Side-chain substitutions in a minibinder against ThiS

The site on the thiamine biosynthesis protein ThiS, from Gammaproteobacteria, posed a mixed chemical problem. A partner had to satisfy the backbone hydrogen bonds of an exposed strand, cover nonpolar side chains of very different sizes, and accommodate the polar residues beside them. Every structure and binding outcome described here was computed, and none was measured.

The target sequence was: MRVLVNGKPISLASRNISLLNLISEKSIAIEGCAIAINGHILPRNIWGETILTDGDQISLFQAIAGG

The starting minibinder, 94 residues long, was: GMLIRIPIEVKGQIAWLEVPAEEEEGGDGKPDGIPPEIALGFRQLVKHHDRIRKDLTKKERKTWKRVKRLAKKGRVAKSARLFFAILMALASFQ

Folding the sequences together gives this model.
Amino acid sequence: MRVLVNGKPISLASRNISLLNLISEKSIAIEGCAIAINGHILPRNIWGETILTDGDQISLFQAIAGG
Amino acid sequence: GMLIRIPIEVKGQIAWLEVPAEEEEGGDGKPDGIPPEIALGFRQLVKHHDRIRKDLTKKERKTWKRVKRLAKKGRVAKSARLFFAILMALASFQ
């Protein structure tokens, strides 16, 4: 299964991977960020029950250090 | 300074809108110098997320109206800062 994270393809080993599993597997930093799937903002408390579908577009909105 | 990075869709591809997290001197009430395709993508992103207002507090709904109004006026940097603040409030159910 493949999903897009900020336009970048990420290959997943299983077809029933949750958003929380993706975050943990790829070591994505969650501080100062929000996640949308296909334009829907997902509160952190539902990431474990949010099942990814092949081709899902995941958007990561975050503040980063510029200086 | 801190930058806010917002992924938007332009012609079927993800592009990045990056704006300073803090408001900077230099605005005269004029629209930002952001390319029209980026500005359009941001307005569409805001419209696409309009359903989030049902999850907002009364104060946050007032801010959401400003996000939409500023995006329509071409004040994209300010709109994006307010949008990000709302997203952080929605994400903070830890």

In the starting model, the binder's Gly1, Leu3 and Arg5 made backbone hydrogen bonds with the target's Gly66, Ile64 and Gln62, respectively. The binder's second strand lay against target Asn6 and Gly7, its first helix met target Gly39 and His40, and its third helix covered a patch including target Ala34, Ile41 and Phe61. Each step made substitutions in the best binder so far, called the parent, and was judged against it.

Step 1. F93R replaced a loop phenylalanine that only grazed the target's Pro43 and Asn45. According to the prediction, it made the binder far better at holding the target, and it was carried forward. Arg93 grazed the same residues, while binder Ala91 gained contact with target Arg44. Arginine may have suited a largely exposed position and let the neighbouring helix settle, although its own contacts did not explain so large a gain.

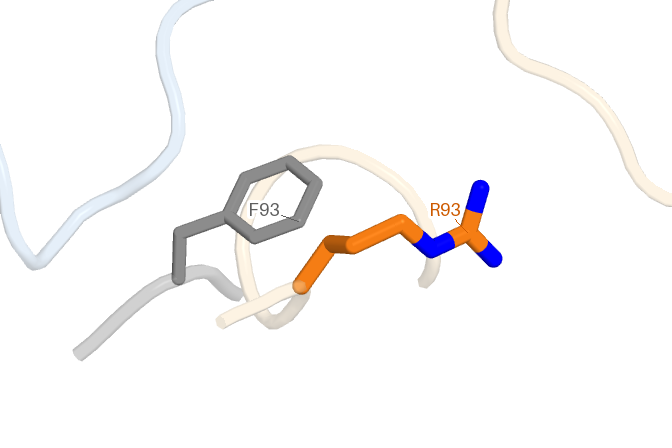
F93R, with the old binder laid onto the new pose, the old side chain gray and the new one orange; target residues, otherwise blue, are too distant to be drawn. Only one of the repeated predictions is pictured each time, with dashes for its possible hydrogen bonds; the text goes by what most predictions agree on, which may be fewer bonds.

Step 2. E18R and R93L changed a second-strand glutamate that brushed target Ile64 and the loop arginine near target Pro43 and Asn45. Upon these substitutions, the complex was predicted to form less readily, and the parent was kept. Arg18 had no stable partner on the target, while Leu93 rested against target Pro43. Losing Arg93 was a plausible cause, but the charge reversal at position 18 could also have contributed.

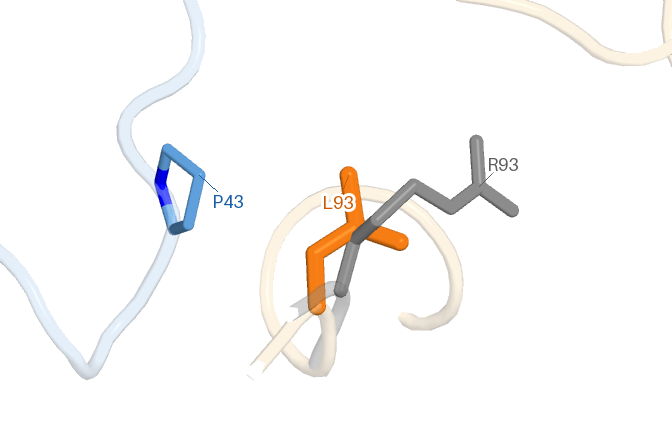
R93L, shown with target Pro43.

Step 3. F84L and L87I altered the third helix, where Phe84 lay against target Phe61, Gln62 and Ala63, and Leu87 against target Ile41 and Phe61. This variant's predicted binding was far weaker than the parent's, and it was set aside. It could not be placed reliably on the target. Removing a ring and moving a branch closer to the backbone may have spoiled the nonpolar fit, though this step could not separate the effects.

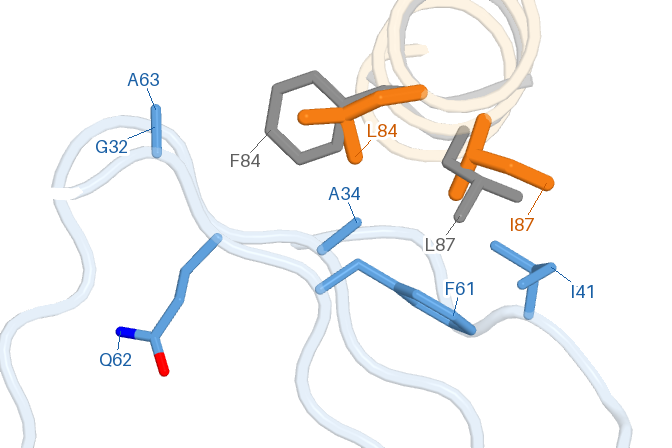
F84L and L87I, shown with target Gly32, Ala34, Ile41, Phe61, Gln62 and Ala63.

Step 4. H49V replaced a first-helix histidine that rested on target Gly39. There was reason to expect weaker binding, so the parent stayed. Val49 made only glancing contact with that glycine. Because glycine has no side chain, a partner must reach its backbone, and valine was probably too short.

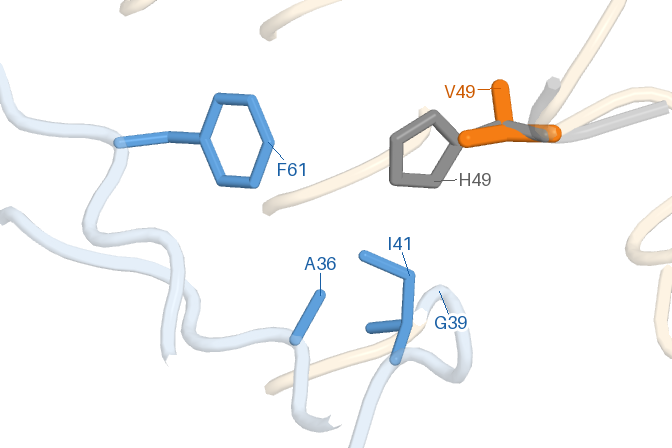
H49V, shown with target Ala36, Gly39, Ile41 and Phe61.

Step 5. R51L changed a first-helix arginine that lay against target His40 and hydrogen-bonded to it. When it was introduced, modelled binding was essentially unchanged, and the parent was retained. Leu51 kept the contact but lost the hydrogen bond. That bond apparently added little, as is common where water competes for the same polar groups.

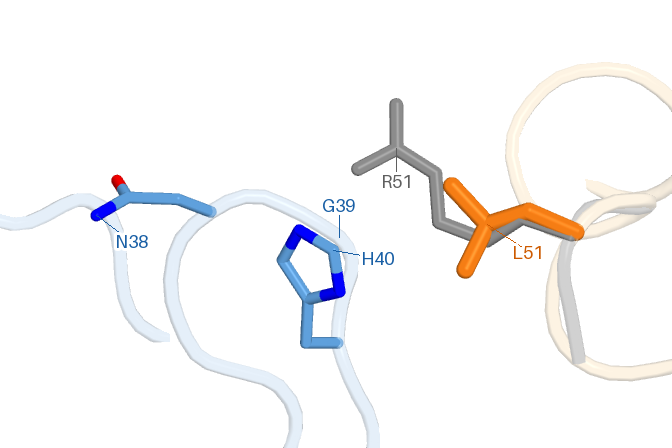
R51L, shown with target Asn38, Gly39 and His40.

Step 6. I6Y and A91Y replaced first-strand Ile6, which touched target Phe61, and third-helix Ala91, which sat against target Ala34 and Arg44 and shared a backbone hydrogen bond with the latter. According to the prediction, the pair made the binder far worse at holding the target, and neither was kept. No dependable bound arrangement emerged. Either tyrosine might have been too bulky for the space it inherited.

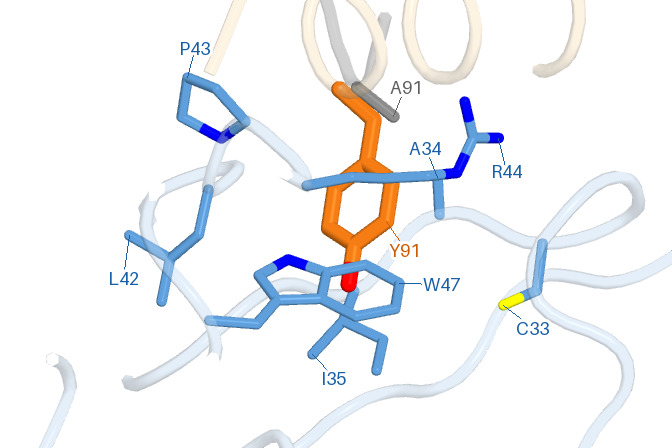
A91Y, with the variant laid onto the parent's pose, among target Cys33, Ala34, Ile35, Pro43, Arg44 and Trp47.

Step 7. F84L, now alone, removed the third-helix ring that met target Phe61, Gln62 and Ala63. The complex was predicted to form far less readily, so Phe84 stayed. Of those target residues, Leu84 retained only Phe61, suggesting that the breadth of the ring mattered as well as its hydrophobicity. This substitution could have accounted for the loss in step 3, leaving the effect of L87I unknown.

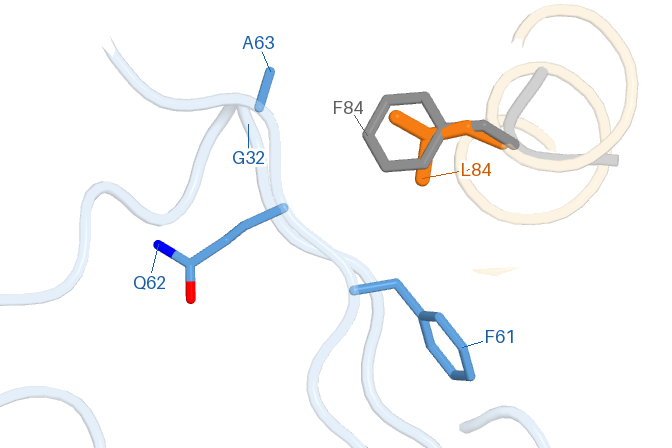
F84L, shown with target Gly32, Phe61, Gln62 and Ala63.

Step 8. F83R replaced the adjacent third-helix phenylalanine, which also leaned on target Phe61. The variant's computed binding was far weaker than the parent's, and it was dropped. Its placement was too uncertain for contacts to be read. The likely cost was exchanging contact between aromatic rings for a charge beside a nonpolar surface.

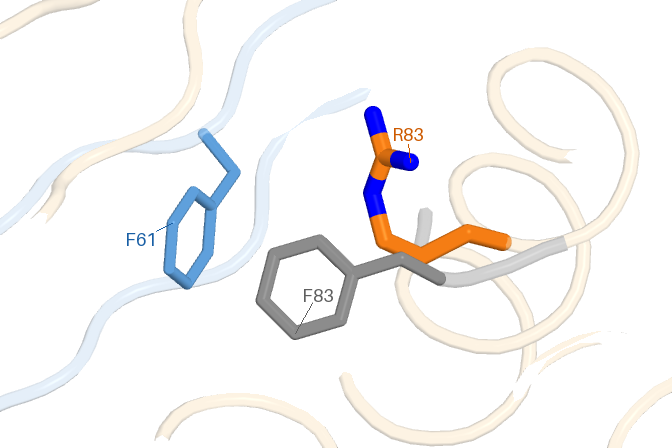
F83R, shown with target Phe61.

Step 9. R5W and R93E changed first-strand Arg5, which paired with the backbone of target Gln62 and lay against target Ile64, and loop Arg93, which skimmed target Pro43 and Asn45. There was reason to expect much weaker binding, and the parent stood. Both new residues kept the old contacts, and binder Arg51 gained one with target Gly39, so contacts did not explain the loss. The shift toward negative charge or the bulk of tryptophan might have been responsible.

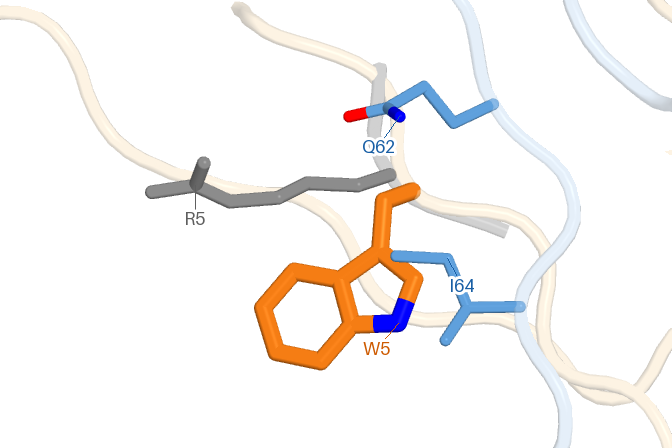
R5W, shown with target Gln62 and Ile64.

Step 10. A91W changed only the third-helix alanine that sat against target Ala34 and Arg44. When it was introduced, predicted binding was greatly weakened, and Ala91 was retained. The model gave no trustworthy position for the binder. With the two backbones close enough to hydrogen-bond here, there was probably no room for an indole, and similar crowding may have affected Tyr91 in step 6.

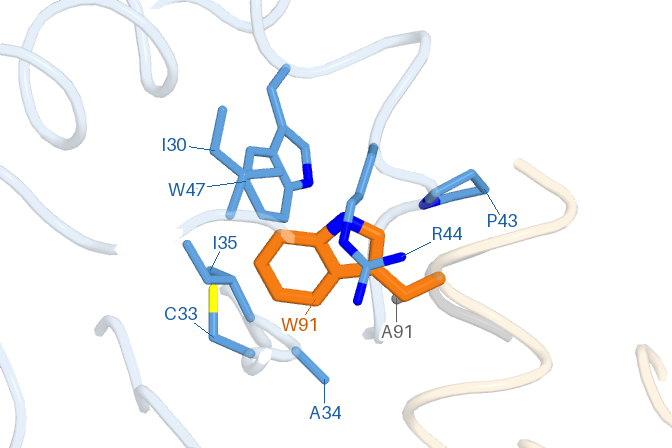
A91W, with the variant laid onto the parent's pose, among target Ile30, Cys33, Ala34, Ile35, Pro43, Arg44 and Trp47.

Step 11. W16Y replaced a second-strand tryptophan lying against target Asn6. According to the prediction, it made the binder better at holding the target, and the variant became the parent. Tyr16 still touched that asparagine, and binder Pro7 gained contact with target Leu60. A smaller side chain may have allowed the neighbouring strand to sit closer.

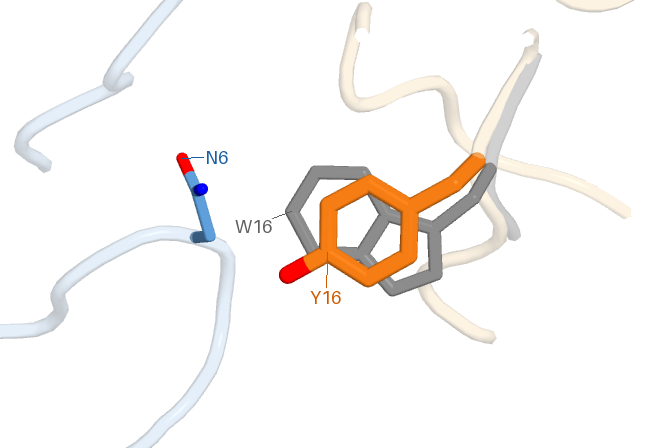
W16Y, shown with target Asn6.

Step 12. H49Y changed the first-helix histidine, which in this parent only brushed target Ala36, Gly39, Ile41 and Phe61. Upon this substitution, the complex was predicted to form more readily, and Tyr49 was carried forward. It made firm contact with target Ala36, Gly39 and Phe61. The longer aromatic side chain probably filled space that histidine hardly reached, consistent with the loss on shortening it to valine.

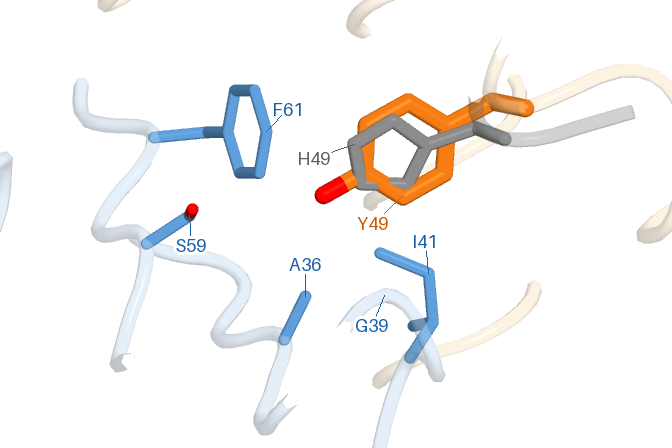
H49Y, shown with target Ala36, Gly39, Ile41, Ser59 and Phe61.

Step 13. Y16T removed the second-strand tyrosine, which now both touched and hydrogen-bonded to target Asn6. This variant's predicted binding was on par with that of the parent, which was kept. Thr16 made no persistent contact with the target. The gain in step 11 therefore seemed to owe more to removing tryptophan than to any interaction made by tyrosine.

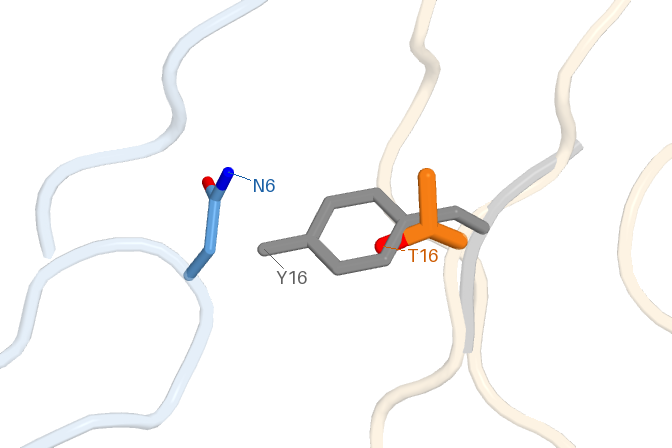
Y16T, shown with target Asn6.

Step 14. A91E put an acidic side chain in place of the third-helix alanine beside target Ala34 and Arg44. There was reason to expect weaker binding, so alanine stayed. Glu91 kept the contact with target Ala34 and the backbone bond to target Arg44. It also touched target Trp47 and hydrogen-bonded to that residue and to the backbone of target Ile35 and Arg44. Binder Leu87 reached target Ala34, but binder Ser92 lost its hydrogen bond to target Arg44. The cost of stripping water from a carboxylate probably outweighed the added contacts.

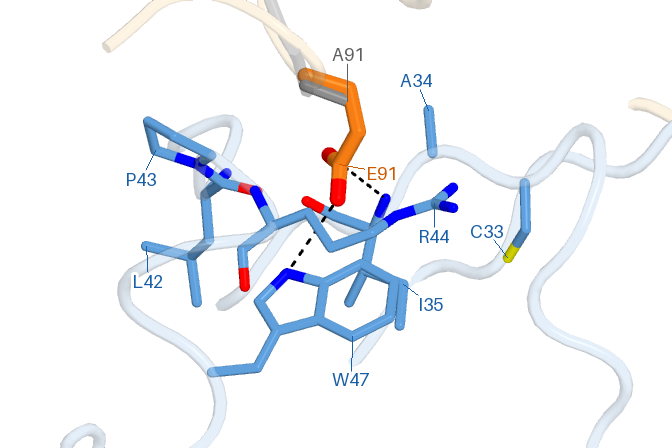
A91E, shown with target Cys33, Ala34, Ile35, Leu42, Pro43, Arg44 and Trp47.

Step 15. P7A replaced a first-strand proline in contact with target Asn6, Leu60 and Phe61. When it was introduced, computed binding was essentially unchanged, and the parent remained. Ala7 touched only target Asn6, against which binder Tyr16 no longer rested. Meanwhile, binder Ile14 met target Gly7 and binder Tyr49 hydrogen-bonded to target Ser59, which may have offset the losses.

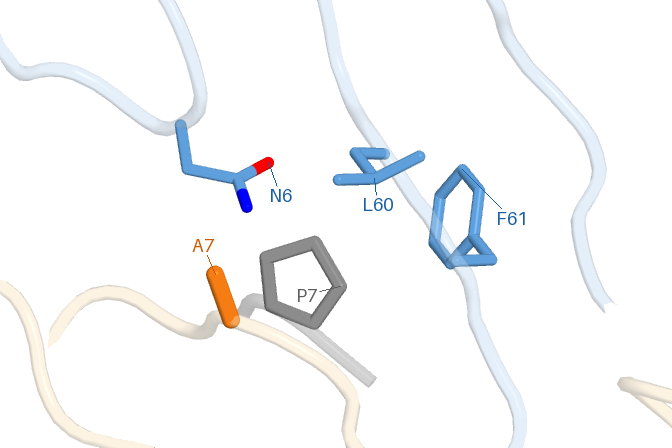
P7A, shown with target Asn6, Leu60 and Phe61.

Step 16. P7L and Q94L changed the same proline, against target Asn6, Leu60 and Phe61, and the binder's terminal glutamine, which hydrogen-bonded to target Asn45. According to the prediction, they made the binder far worse at holding the target, and both were discarded. Leu7 kept only target Asn6, which binder Ile14 and Tyr16 ceased to cover, and Leu94 scarcely reached target Asn45. Leu7 may have displaced the second strand, but the lost terminal hydrogen bond could also have mattered.

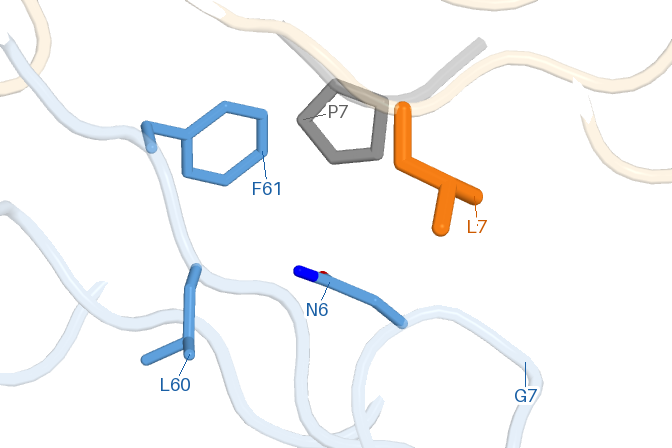
P7L, shown with target Asn6, Gly7, Leu60 and Phe61.

Step 17. R51H and S92N replaced first-helix Arg51, by now only lightly touching target Gly39 and His40, and third-helix Ser92, which hydrogen-bonded to target Arg44. The complex was predicted to form more readily, and both were carried forward. His51 hydrogen-bonded to the backbone of target Gly39, while Asn92 preserved the bond to target Arg44. Better polar geometry at either position could have explained the gain, so neither could be credited alone.

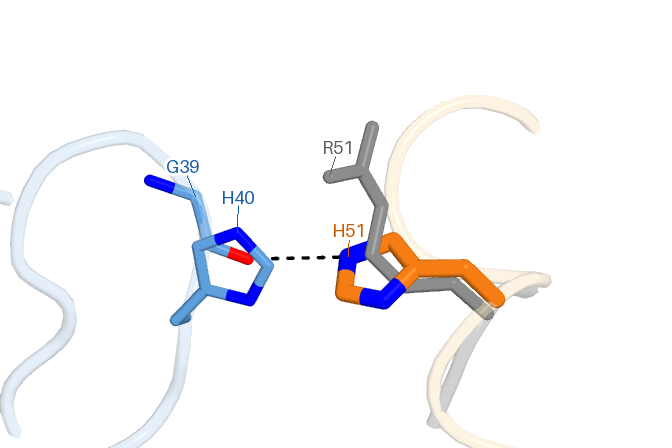
R51H, shown with target Gly39 and His40.

Step 18. M2I changed a first-strand methionine lying against target Ala63 and Ile64. The variant's modelled binding was on par with the parent's, and Met2 was retained. Ile2 touched the same residues, suggesting that either nonpolar side chain could cover this spot.

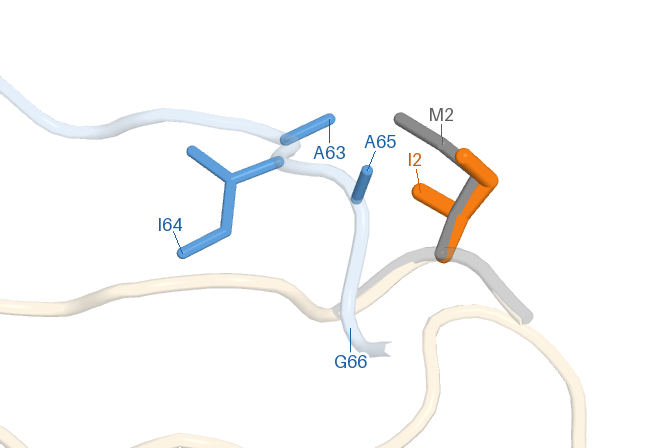
M2I, shown with target Ala63, Ile64, Ala65 and Gly66.

The best design overall came from step 17 and carried W16Y, H49Y, R51H, S92N and F93R. Its predicted binding was far better than that of the start, and its interface was modelled with confidence.

Its sequence was: GMLIRIPIEVKGQIAYLEVPAEEEEGGDGKPDGIPPEIALGFRQLVKHYDHIRKDLTKKERKTWKRVKRLAKKGRVAKSARLFFAILMALANRQ

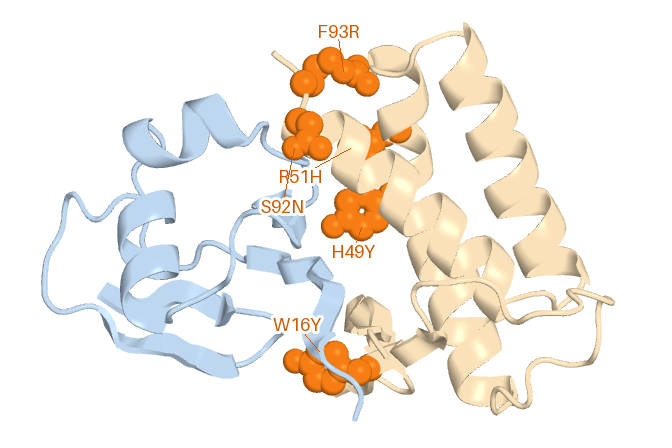
The whole final complex, with the target pale blue, the binder pale orange and the side chains that differ from the start as orange spheres.

The predictions favored a binder that surrounded the target's Phe61 with nonpolar and aromatic side chains. The clearest evidence was for binder Phe83, Phe84 and Tyr49. Binder Ile6 and Leu87 joined that cluster but were never changed alone. Around it, the best design paired the backbone of binder residues 1, 3 and 5 with the target's C-terminal stretch, and laid Met88 against target Gly32 and Cys33 and Leu90 against target Ile41. At binder position 91, close to target Ala34 and Arg44, small alanine was preferred to every alternative tried.

At the binder's rim, the predictions favored arginine at 93, something smaller than tryptophan at 16, and the hydrogen-bonding His51 and Asn92 taken together. They tolerated isoleucine at 2 and alanine at 7. They argued against bulk or a negative charge at 91, arginine at 83, loss of the ring at 84 and a short side chain at 49, and against the pairs E18R with R93L, R5W with R93E, and P7L with Q94L.